# Walking a Nanobody Across a Macro Domain Surface

The target is a macro domain-containing protein, and the sequence below may be only one domain of it. Macro domains are best known for binding ADP-ribose and related molecules.

Target sequence: MNGVQFVFVFGSNLAGRHGKGAALYAKQHFGAEYGVGVGRTGNAYAIPTKDRELRTLSLEVVEEGIKAFIEYARERAREAPYEIFILTPIGCGLAGHAKANIAEIFKRLSLPENVLLSNTWVTD

The binder is a nanobody, a single antibody domain that makes contact mainly through three loops, CDR1 to CDR3.

Starting nanobody sequence: QVQLVESGGGLVQAGGSLRLSCAASGFTSSTYIMGWYRQAPGKEREFVAAILMPLGDTYYADSVKGRFTISRDNAKNTVYLQMNSLKPEDTAVYYCAVYIPAGTGRKESRNYWGQGTQVTVSS

Residues are numbered sequentially along each chain, not by an antibody scheme. Everything described here, structures and outcomes alike, was predicted by a model; nothing was measured in a laboratory.

The site mixes greasy and polar ground. Target strands supply F6, F8, I84, I86, L87, L116 and L117, with Q5 and T88 among them. Helices add Y25, H29 and F30, and loops contribute M1, V4, N43, Y82, S118 and N119. In the starting model, CDR1 faced H29 and F30, CDR2 ran from Y25 to N119, and CDR3 covered V4, Q5, F6 and N43. Each trial below altered the best design so far, called the parent.

## 1. L55D + T104R + N111D

Per the model, binding after L55D + T104R + N111D, relative to the parent, moved downward. In CDR2, the binder's L55 had rested on the target's Y25; D55 came only faintly near Y25 and I90. In CDR3, R104 gained contact with Q28, while D111 touched N2 and V4 but lost the hydrogen bond that N111's side chain had made to V4's backbone. Hydrogen bonds from D57 to S118, and from Y99 and S109 to Q5, also disappeared. A likely contributor is the charge at 55, poorly suited to a greasy neighborhood. The starting design remained the parent.

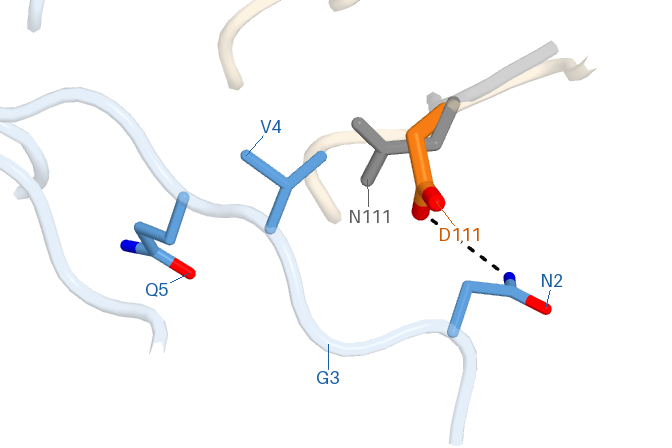
N111D near target residues N2, G3, V4 and Q5, with the old side chain in gray, the new one in orange and the target in blue. In every panel, a dashed line is a polar contact in that particular model; some don't hold up in repeat predictions, and the text doesn't count them.

## 2. D57K + Y59T + A102I

Binding to the target was examined for the D57K + Y59T + A102I variant, and the predicted result was a large loss relative to the parent. In CDR2, the binder's D57 had hydrogen-bonded to the target's S118, and its neighbor Y59 had lain against I86, L116, L117 and S118. A102, in CDR3, had only grazed H29 and F30. The model could not place the variant reliably, so its new contacts are unknown. Threonine is probably too small to cover the patch under Y59, though the trial does not separate the three mutations. The parent was unchanged.

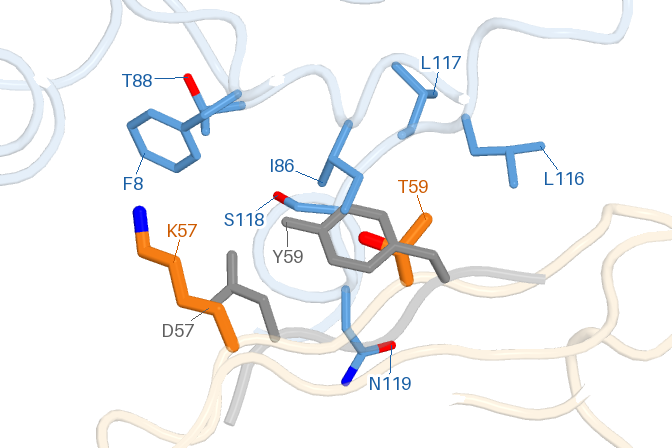
Y59T and D57K beside target residues I86, T88, L116, L117, S118 and N119.

## 3. G56P + P101Q + G103I

The predicted affinity conferred by G56P + P101Q + G103I trailed that of the parent by a wide margin. P101, in CDR3, had packed against the target's F30. The two glycines, G56 in CDR2 and G103 in CDR3, had made only marginal contact, with N119 and Q28 respectively. No trustworthy placement emerged for the variant. Polar glutamine may suit F30 less well than nonpolar proline does, but the contacts do not explain so large a drop. The starting design stayed the parent.

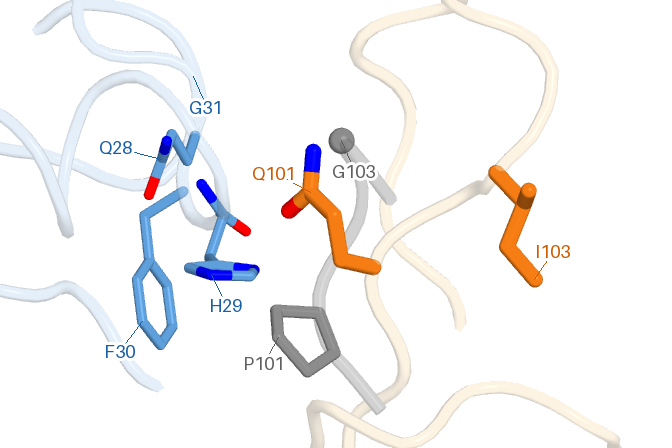
P101Q and G103I near target residues Q28, H29, F30 and G31.

## 4. D57E + Y59L + Y99R

Record for D57E + Y59L + Y99R. Predicted outcome: a large loss of affinity. Y99 was a busy CDR3 residue: it packed on the target's Q5 and F6, hydrogen-bonded to Q5 and N43, and used its side chain to bond F6's backbone. In CDR2, D57 bonded to S118 and Y59 covered the I86, L116 and L117 patch. The variant's binding position was too uncertain to read. Arginine brings charge and no aromatic ring to a spot beside F6, a plausible part of the problem, though all three mutations came together. Nothing was carried forward.

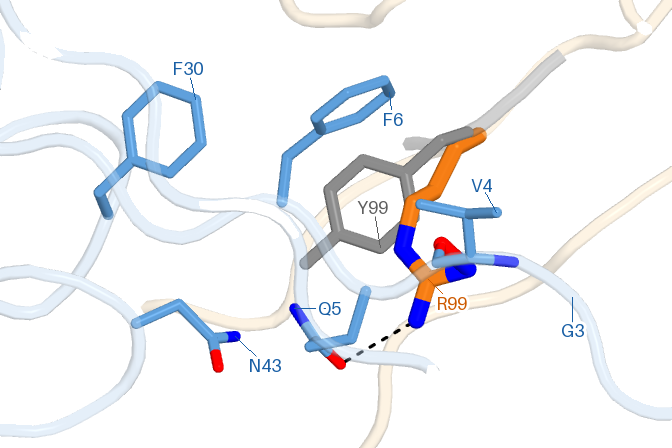
Y99R among target residues V4, Q5, F6, F30 and N43.

## 5. T31S + L52F + L55V + Y99F

Per the model, binding after T31S + L52F + L55V + Y99F, relative to the parent, moved sharply downward. This time the pose could be read. In CDR1, S31 kept contact with the target's H29 but lost T31's hydrogen bond to it and the packing on F30. In CDR2, F52 touched Y25 and F30 but left F8, while V55 lost L55's hold on Y25. In CDR3, F99 still packed on Q5 and F6, and added V4 and N43, without any of Y99's hydrogen bonds. D57's bond to S118 went too. Small new contacts by R45, A50 and N111 did not compensate. Phenylalanine lacks tyrosine's hydroxyl, which fits the bonds lost at 99 but does not by itself account for the size of the fall. The parent stood.

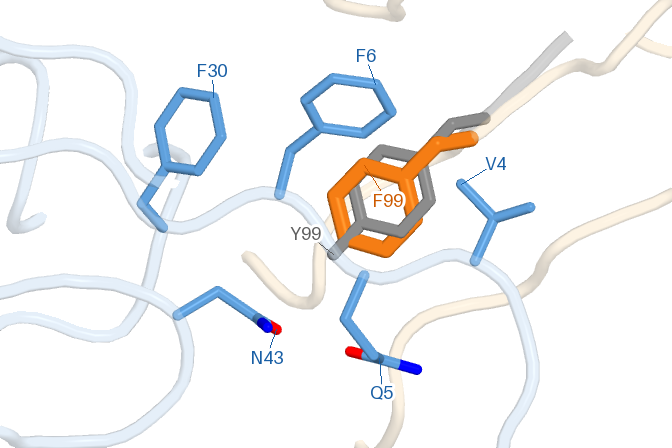
Y99F near target residues V4, Q5, F6, F30 and N43.

## 6. L52R + Y99M + N111M

Binding to the target was examined for the L52R + Y99M + N111M variant, and the predicted result was a large loss relative to the parent. The binder's L52 had sat in CDR2 against the target's F8 and F30. In CDR3, Y99 had served Q5, F6 and N43, and N111 had packed on V4 while its side chain bonded V4's backbone. The model gave no dependable arrangement for the replacements. A charged arginine is a poor substitute for leucine between two phenylalanines, which may have mattered, but the three effects cannot be untangled. The starting design was still the parent.

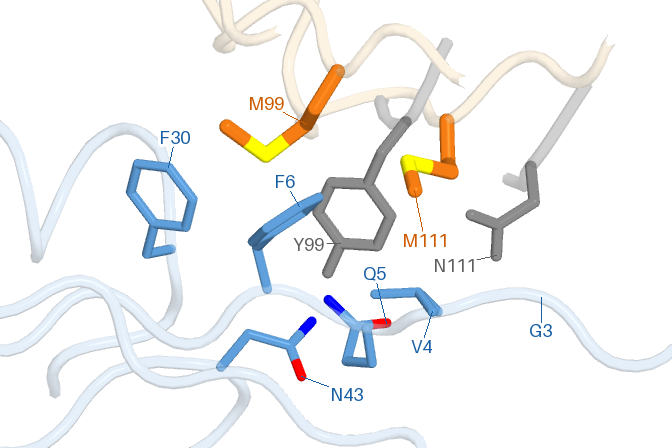
Y99M and N111M near target residues V4, Q5, F6, F30 and N43.

## 7. P54A + L55G + D57F

The predicted affinity conferred by P54A + L55G + D57F trailed that of the parent. All three lie in CDR2. A54 stayed as marginal to the target's Y25 as P54 had been, and G55 lost L55's contact with Y25. F57 exchanged D57's hydrogen bond to S118 for packing on T88 and S118. Elsewhere, A50 reached F6, L52 reached Y25, and Y59's side chain bonded L87's backbone, but Y99 and S109 lost their bonds to Q5. Glycine has no side chain with which to cover Y25, a possible reason for the decline. The parent did not change.

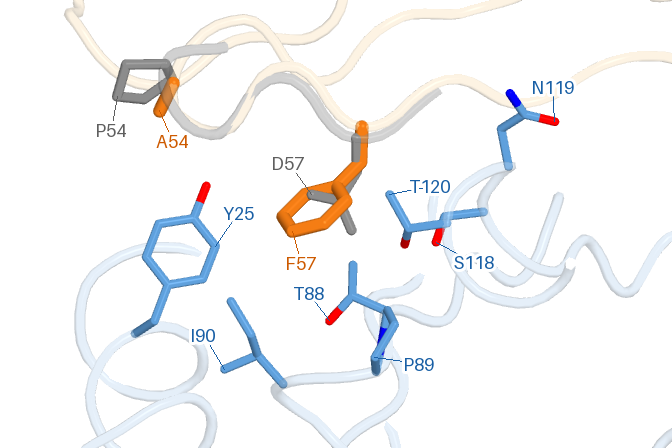
D57F and P54A near target residues Y25, T88, I90, S118 and T120.

## 8. D57F + T58D + Y99F

Record for D57F + T58D + Y99F. Predicted outcome: gain of affinity. In CDR2, F57 gave up D57's hydrogen bond to the target's S118 but packed across T88, I90, S118 and T120. D58 kept the backbone-to-backbone bond with N119, though T58's other contacts there were lost. In CDR3, F99 still packed on Q5 and F6 without Y99's hydrogen bonds. A50 now touched F6, P101 touched N43, and A102's backbone bonded N43. The broad nonpolar surface of F57 may have helped; its presence in the weaker previous variant shows that its effect depends on its companions. All three mutations were carried forward in a new parent.

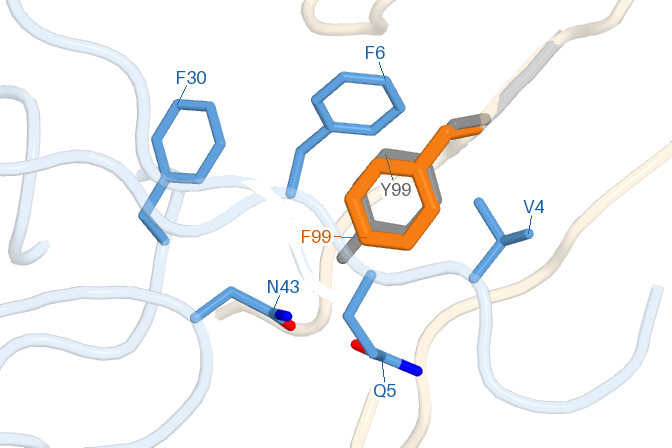
Y99F near target residues V4, Q5, F6, F30 and N43.

## 9. S29D + L55F + A102G

Per the model, binding after S29D + L55F + A102G, relative to the parent, moved neither up nor down. CDR1 residue 29 had no lasting contact with the target before or after. In CDR2, F55 kept L55's packing on Y25 and added I90. In CDR3, G102 lost the backbone hydrogen bond to N43, keeping only loose proximity. T31 newly touched Y25, Y37 touched V4, and W113's side chain bonded M1's backbone. Phenylalanine, like leucine, is large and nonpolar, which probably explains why Y25 stayed covered. With no gain, the trial 8 design remained the parent.

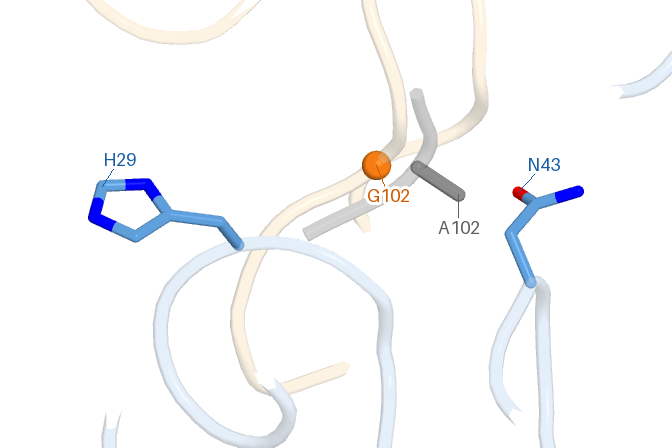
A102G near target residues H29 and N43.

## 10. T31S + L55P + F57L

Binding to the target was examined for the T31S + L55P + F57L variant, and the predicted result was a loss relative to the parent. In CDR1, S31 kept the hydrogen bond to the target's H29 but no longer packed on F30. In CDR2, P55 made no lasting contact where L55 had covered Y25, and L57 held only S118 of the four residues F57 had touched. P54's backbone gained a bond to Y25 and Y37 reached V4, while P101 lost N43 and W113 lost M1. Proline is smaller than leucine, so a less covered Y25 is one plausible cause. The parent was retained.

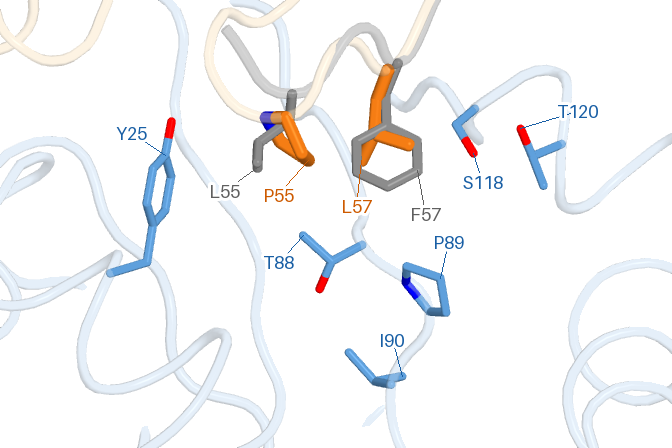
F57L and L55P near target residues Y25, T88, I90, S118 and T120.

## 11. D58N + Y59N + F99Q + A102T

The predicted affinity conferred by D58N + Y59N + F99Q + A102T trailed that of the parent by a wide margin. In the parent, Y59 packed on the target's I86, L87, L116, L117 and S118, and its side chain bonded L87's backbone. F99 packed on Q5 and F6, while the backbones of D58 and A102 bonded N119 and N43. The variant could not be positioned with confidence. Two aromatic residues facing greasy ground became polar amides, a likely liability, although no single mutation was isolated. The trial 8 design stayed in place.

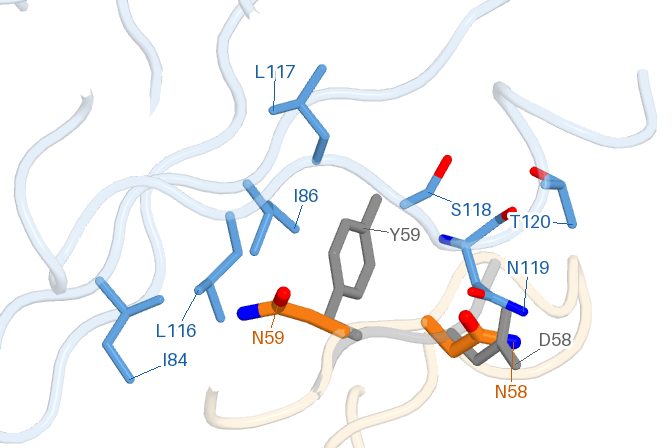
Y59N and D58N, with the variant laid onto the parent's pose, near target residues I86, L116, L117, S118 and N119.

## 12. P101M + G103D + T104Y

Record for P101M + G103D + T104Y. Predicted outcome: no change in affinity. All three are CDR3 mutations. M101 kept P101's packing on the target's F30 but lost N43. D103 had no lasting contact, where G103 had been only marginal. Y104 gained backbone-to-backbone hydrogen bonds with F30 and G31. L52 and M53 picked up contacts with Y25, and F99 with V4, but T31 and I33 lost F30, and E44 lost its bond to Y82. Methionine is nonpolar like proline, consistent with the contact kept at F30; overall, gains and losses may have balanced. The parent was kept.

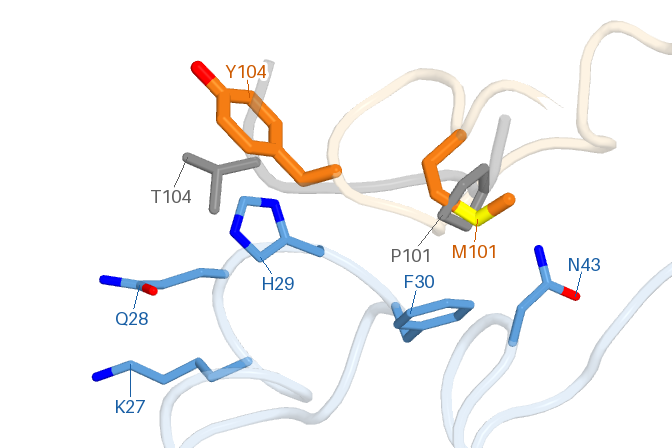
T104Y and P101M near target residues Q28, H29, F30 and N43.

## 13. T31S + F57L + F99W + N111I

Per the model, binding after T31S + F57L + F99W + N111I, relative to the parent, moved upward. In CDR3, W99 packed on the target's V4, Q5, F6, F30 and N43, and its side chain bonded V4's backbone; F99 had packed only on Q5 and F6. I111 still packed on V4 but lost N111's hydrogen bond. S31 now bonded Y25 and touched H29, and L57 kept T88 and S118. I33 and P101 lost F30, and A50 lost F6. Tryptophan's larger aromatic surface is a reasonable explanation, though not an isolated one. T31S and F57L had also appeared together in the weaker trial 10. All four mutations entered the new parent, which kept D58 from trial 8.

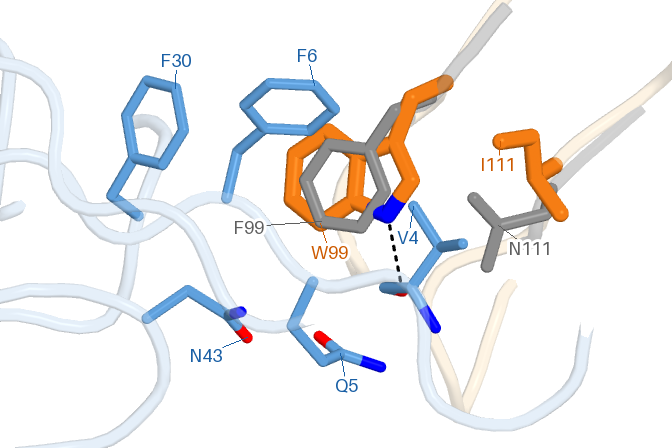
F99W and N111I near target residues V4, Q5, F6, F30 and N43.

## 14. S30F + L52S + A102F + I111F

Binding to the target was examined for the S30F + L52S + A102F + I111F variant, and the predicted result was a large loss relative to the parent. L52 had packed on the target's F8 and F30, and I111 on V4. S30 in CDR1 and A102 in CDR3 had only skimmed H29. The model settled on no reliable pose. Serine is small and polar, a weak replacement for leucine against two phenylalanines, but three bulky phenylalanines arrived at the same time. The trial 13 design remained the parent.

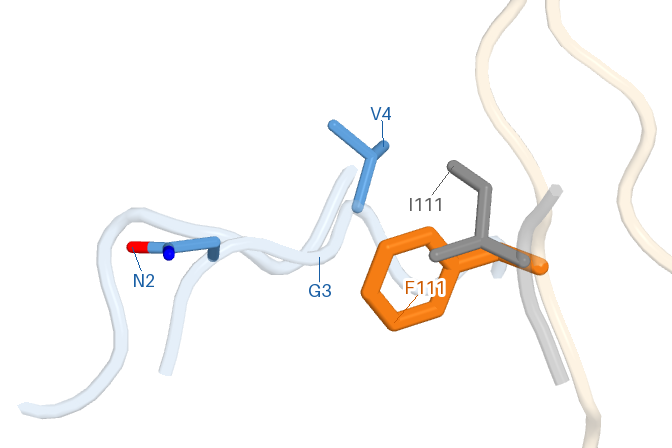
I111F near target residues N2, G3 and V4.

## 15. S30G + I33N + P54N

The predicted affinity conferred by S30G + I33N + P54N trailed that of the parent by a wide margin. I33, in CDR1, had packed on the target's F6. S30 and P54 had been peripheral, near H29 and Y25. Where the variant would sit could not be determined confidently. Exchanging nonpolar isoleucine for polar asparagine against F6 is the most apparent liability, but the other two mutations cannot be excluded. The parent was unchanged.

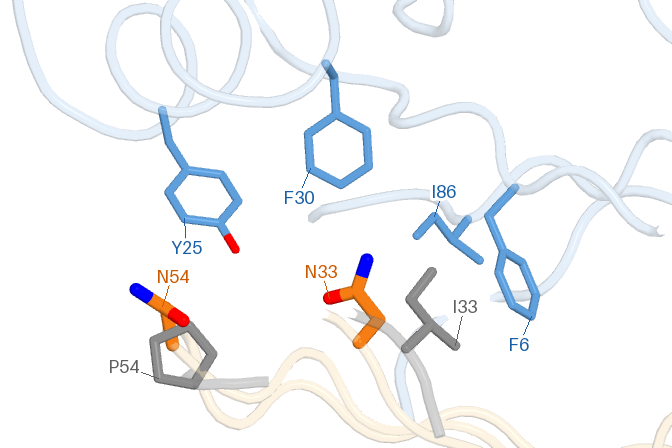
I33N and P54N near target residues F6, Y25, F30 and I86.

## 16. P54L + L55V + Y59P + S109N

Record for P54L + L55V + Y59P + S109N. Predicted outcome: a large loss of affinity. Here the pose was readable. L54 packed on the target's Y25 and H29, V55 held Y25, and N109 bonded both Q5 and N43, where S109 had bonded Q5 alone. P59, however, kept only I86 and L116, losing L87, L117, S118 and the side-chain bond to L87's backbone. S31 also lost its bond to Y25, while I33, A50 and L52 gained contacts. Proline is smaller than tyrosine and not aromatic, so the thinner cover at 59 is a plausible cause. The trial 13 design stood.

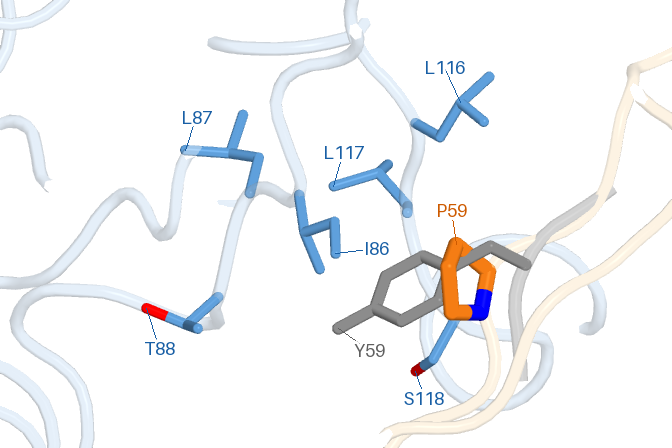
Y59P near target residues I86, L87, L116, L117 and S118.

## 17. S31M + L55R + L57Q + Y59S

Per the model, binding after S31M + L55R + L57Q + Y59S, relative to the parent, moved sharply downward. S31 had bonded the target's Y25 and touched H29. In CDR2, L55 had covered Y25, L57 had packed on T88 and S118, and Y59 had spanned the I86 to S118 patch. The variant yielded no pose worth interpreting. All three CDR2 mutations replaced largely nonpolar surface with polar or charged groups, which probably suits this ground badly. The parent stayed.

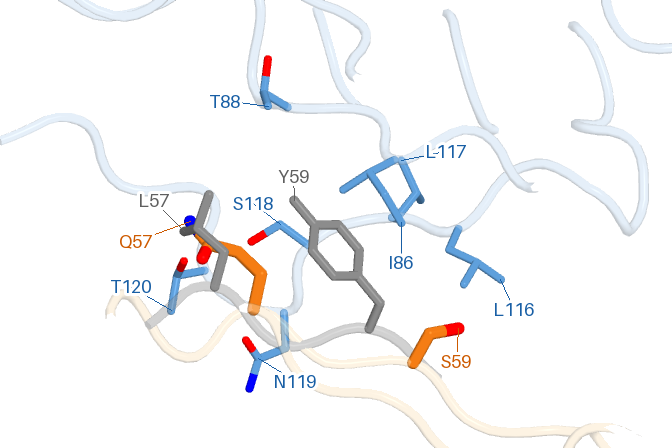
Y59S and L57Q near target residues I86, T88, L116, L117 and S118.

## 18. S30L + S31Y + Y59P + I111L

Binding to the target was examined for the S30L + S31Y + Y59P + I111L variant, and the predicted result was a large loss relative to the parent. S30 had been marginal to the target's H29, S31 had bonded Y25, Y59 had covered the strand patch, and I111 had packed on V4. Again, the pose was too uncertain to interpret. Losing tyrosine's aromatic surface at 59 is a likely contributor, as in trial 16, though S31Y and the others remain possible causes. The trial 13 design was retained.

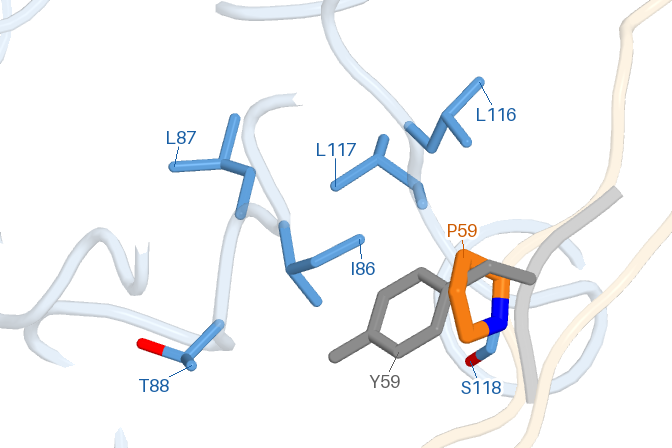
Y59P near target residues I86, L87, L116, L117 and S118.

## The design that remained

The overall best was the trial 13 variant, predicted to bind better than the starting design. It differs by T31S + D57L + T58D + Y99W + N111I.

Final nanobody sequence: QVQLVESGGGLVQAGGSLRLSCAASGFTSSSYIMGWYRQAPGKEREFVAAILMPLGLDYYADSVKGRFTISRDNAKNTVYLQMNSLKPEDTAVYYCAVWIPAGTGRKESRIYWGQGTQVTVSS

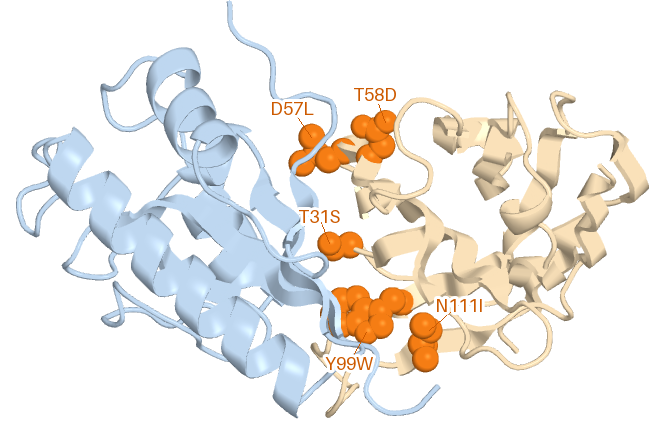
The whole final complex, with the target in pale blue, the binder in pale orange and the side chains that differ from the start as orange spheres.

## What this target wants from a binder

The predictions favor aromatic cover at two binder positions. At 59, tyrosine spans the target's I86, L87, L116, L117 and S118; every variant that replaced it, with threonine, leucine, asparagine, proline or serine, fell far behind, though never as a lone mutation. At 99, beside Q5 and F6, the two improved designs carried phenylalanine and then tryptophan, while arginine, methionine and glutamine appeared only in large losses. Phenylalanine also appeared in one large loss, so an aromatic ring there is not sufficient.

Nonpolar side chains are favored around them. Leucine at 52 meets F8 and F30, and isoleucine at 33 meets F6; no tested replacement at either did well. At 55, leucine covers Y25 and phenylalanine kept parity, while smaller or charged residues accompanied losses. At 57, phenylalanine and leucine each appeared in both an improved and a weaker design, so the benefit depends on context; lysine, glutamate and glutamine came only with large losses.

The edges are less certain. Isoleucine at 111 suits V4 in the best design, yet leucine, methionine and phenylalanine there accompanied large losses. Aspartate at 58 keeps its backbone bond to N119, and serine at 109 bonds Q5. One possible flaw remains: the binder's D62 lies near the target's E113, and like charges repel.

In short, the predictions favor keeping the aromatic and nonpolar core intact, and avoiding charged, small or polar replacements where the target is greasy. Because mutations always came in groups, these are patterns to test singly, not settled rules.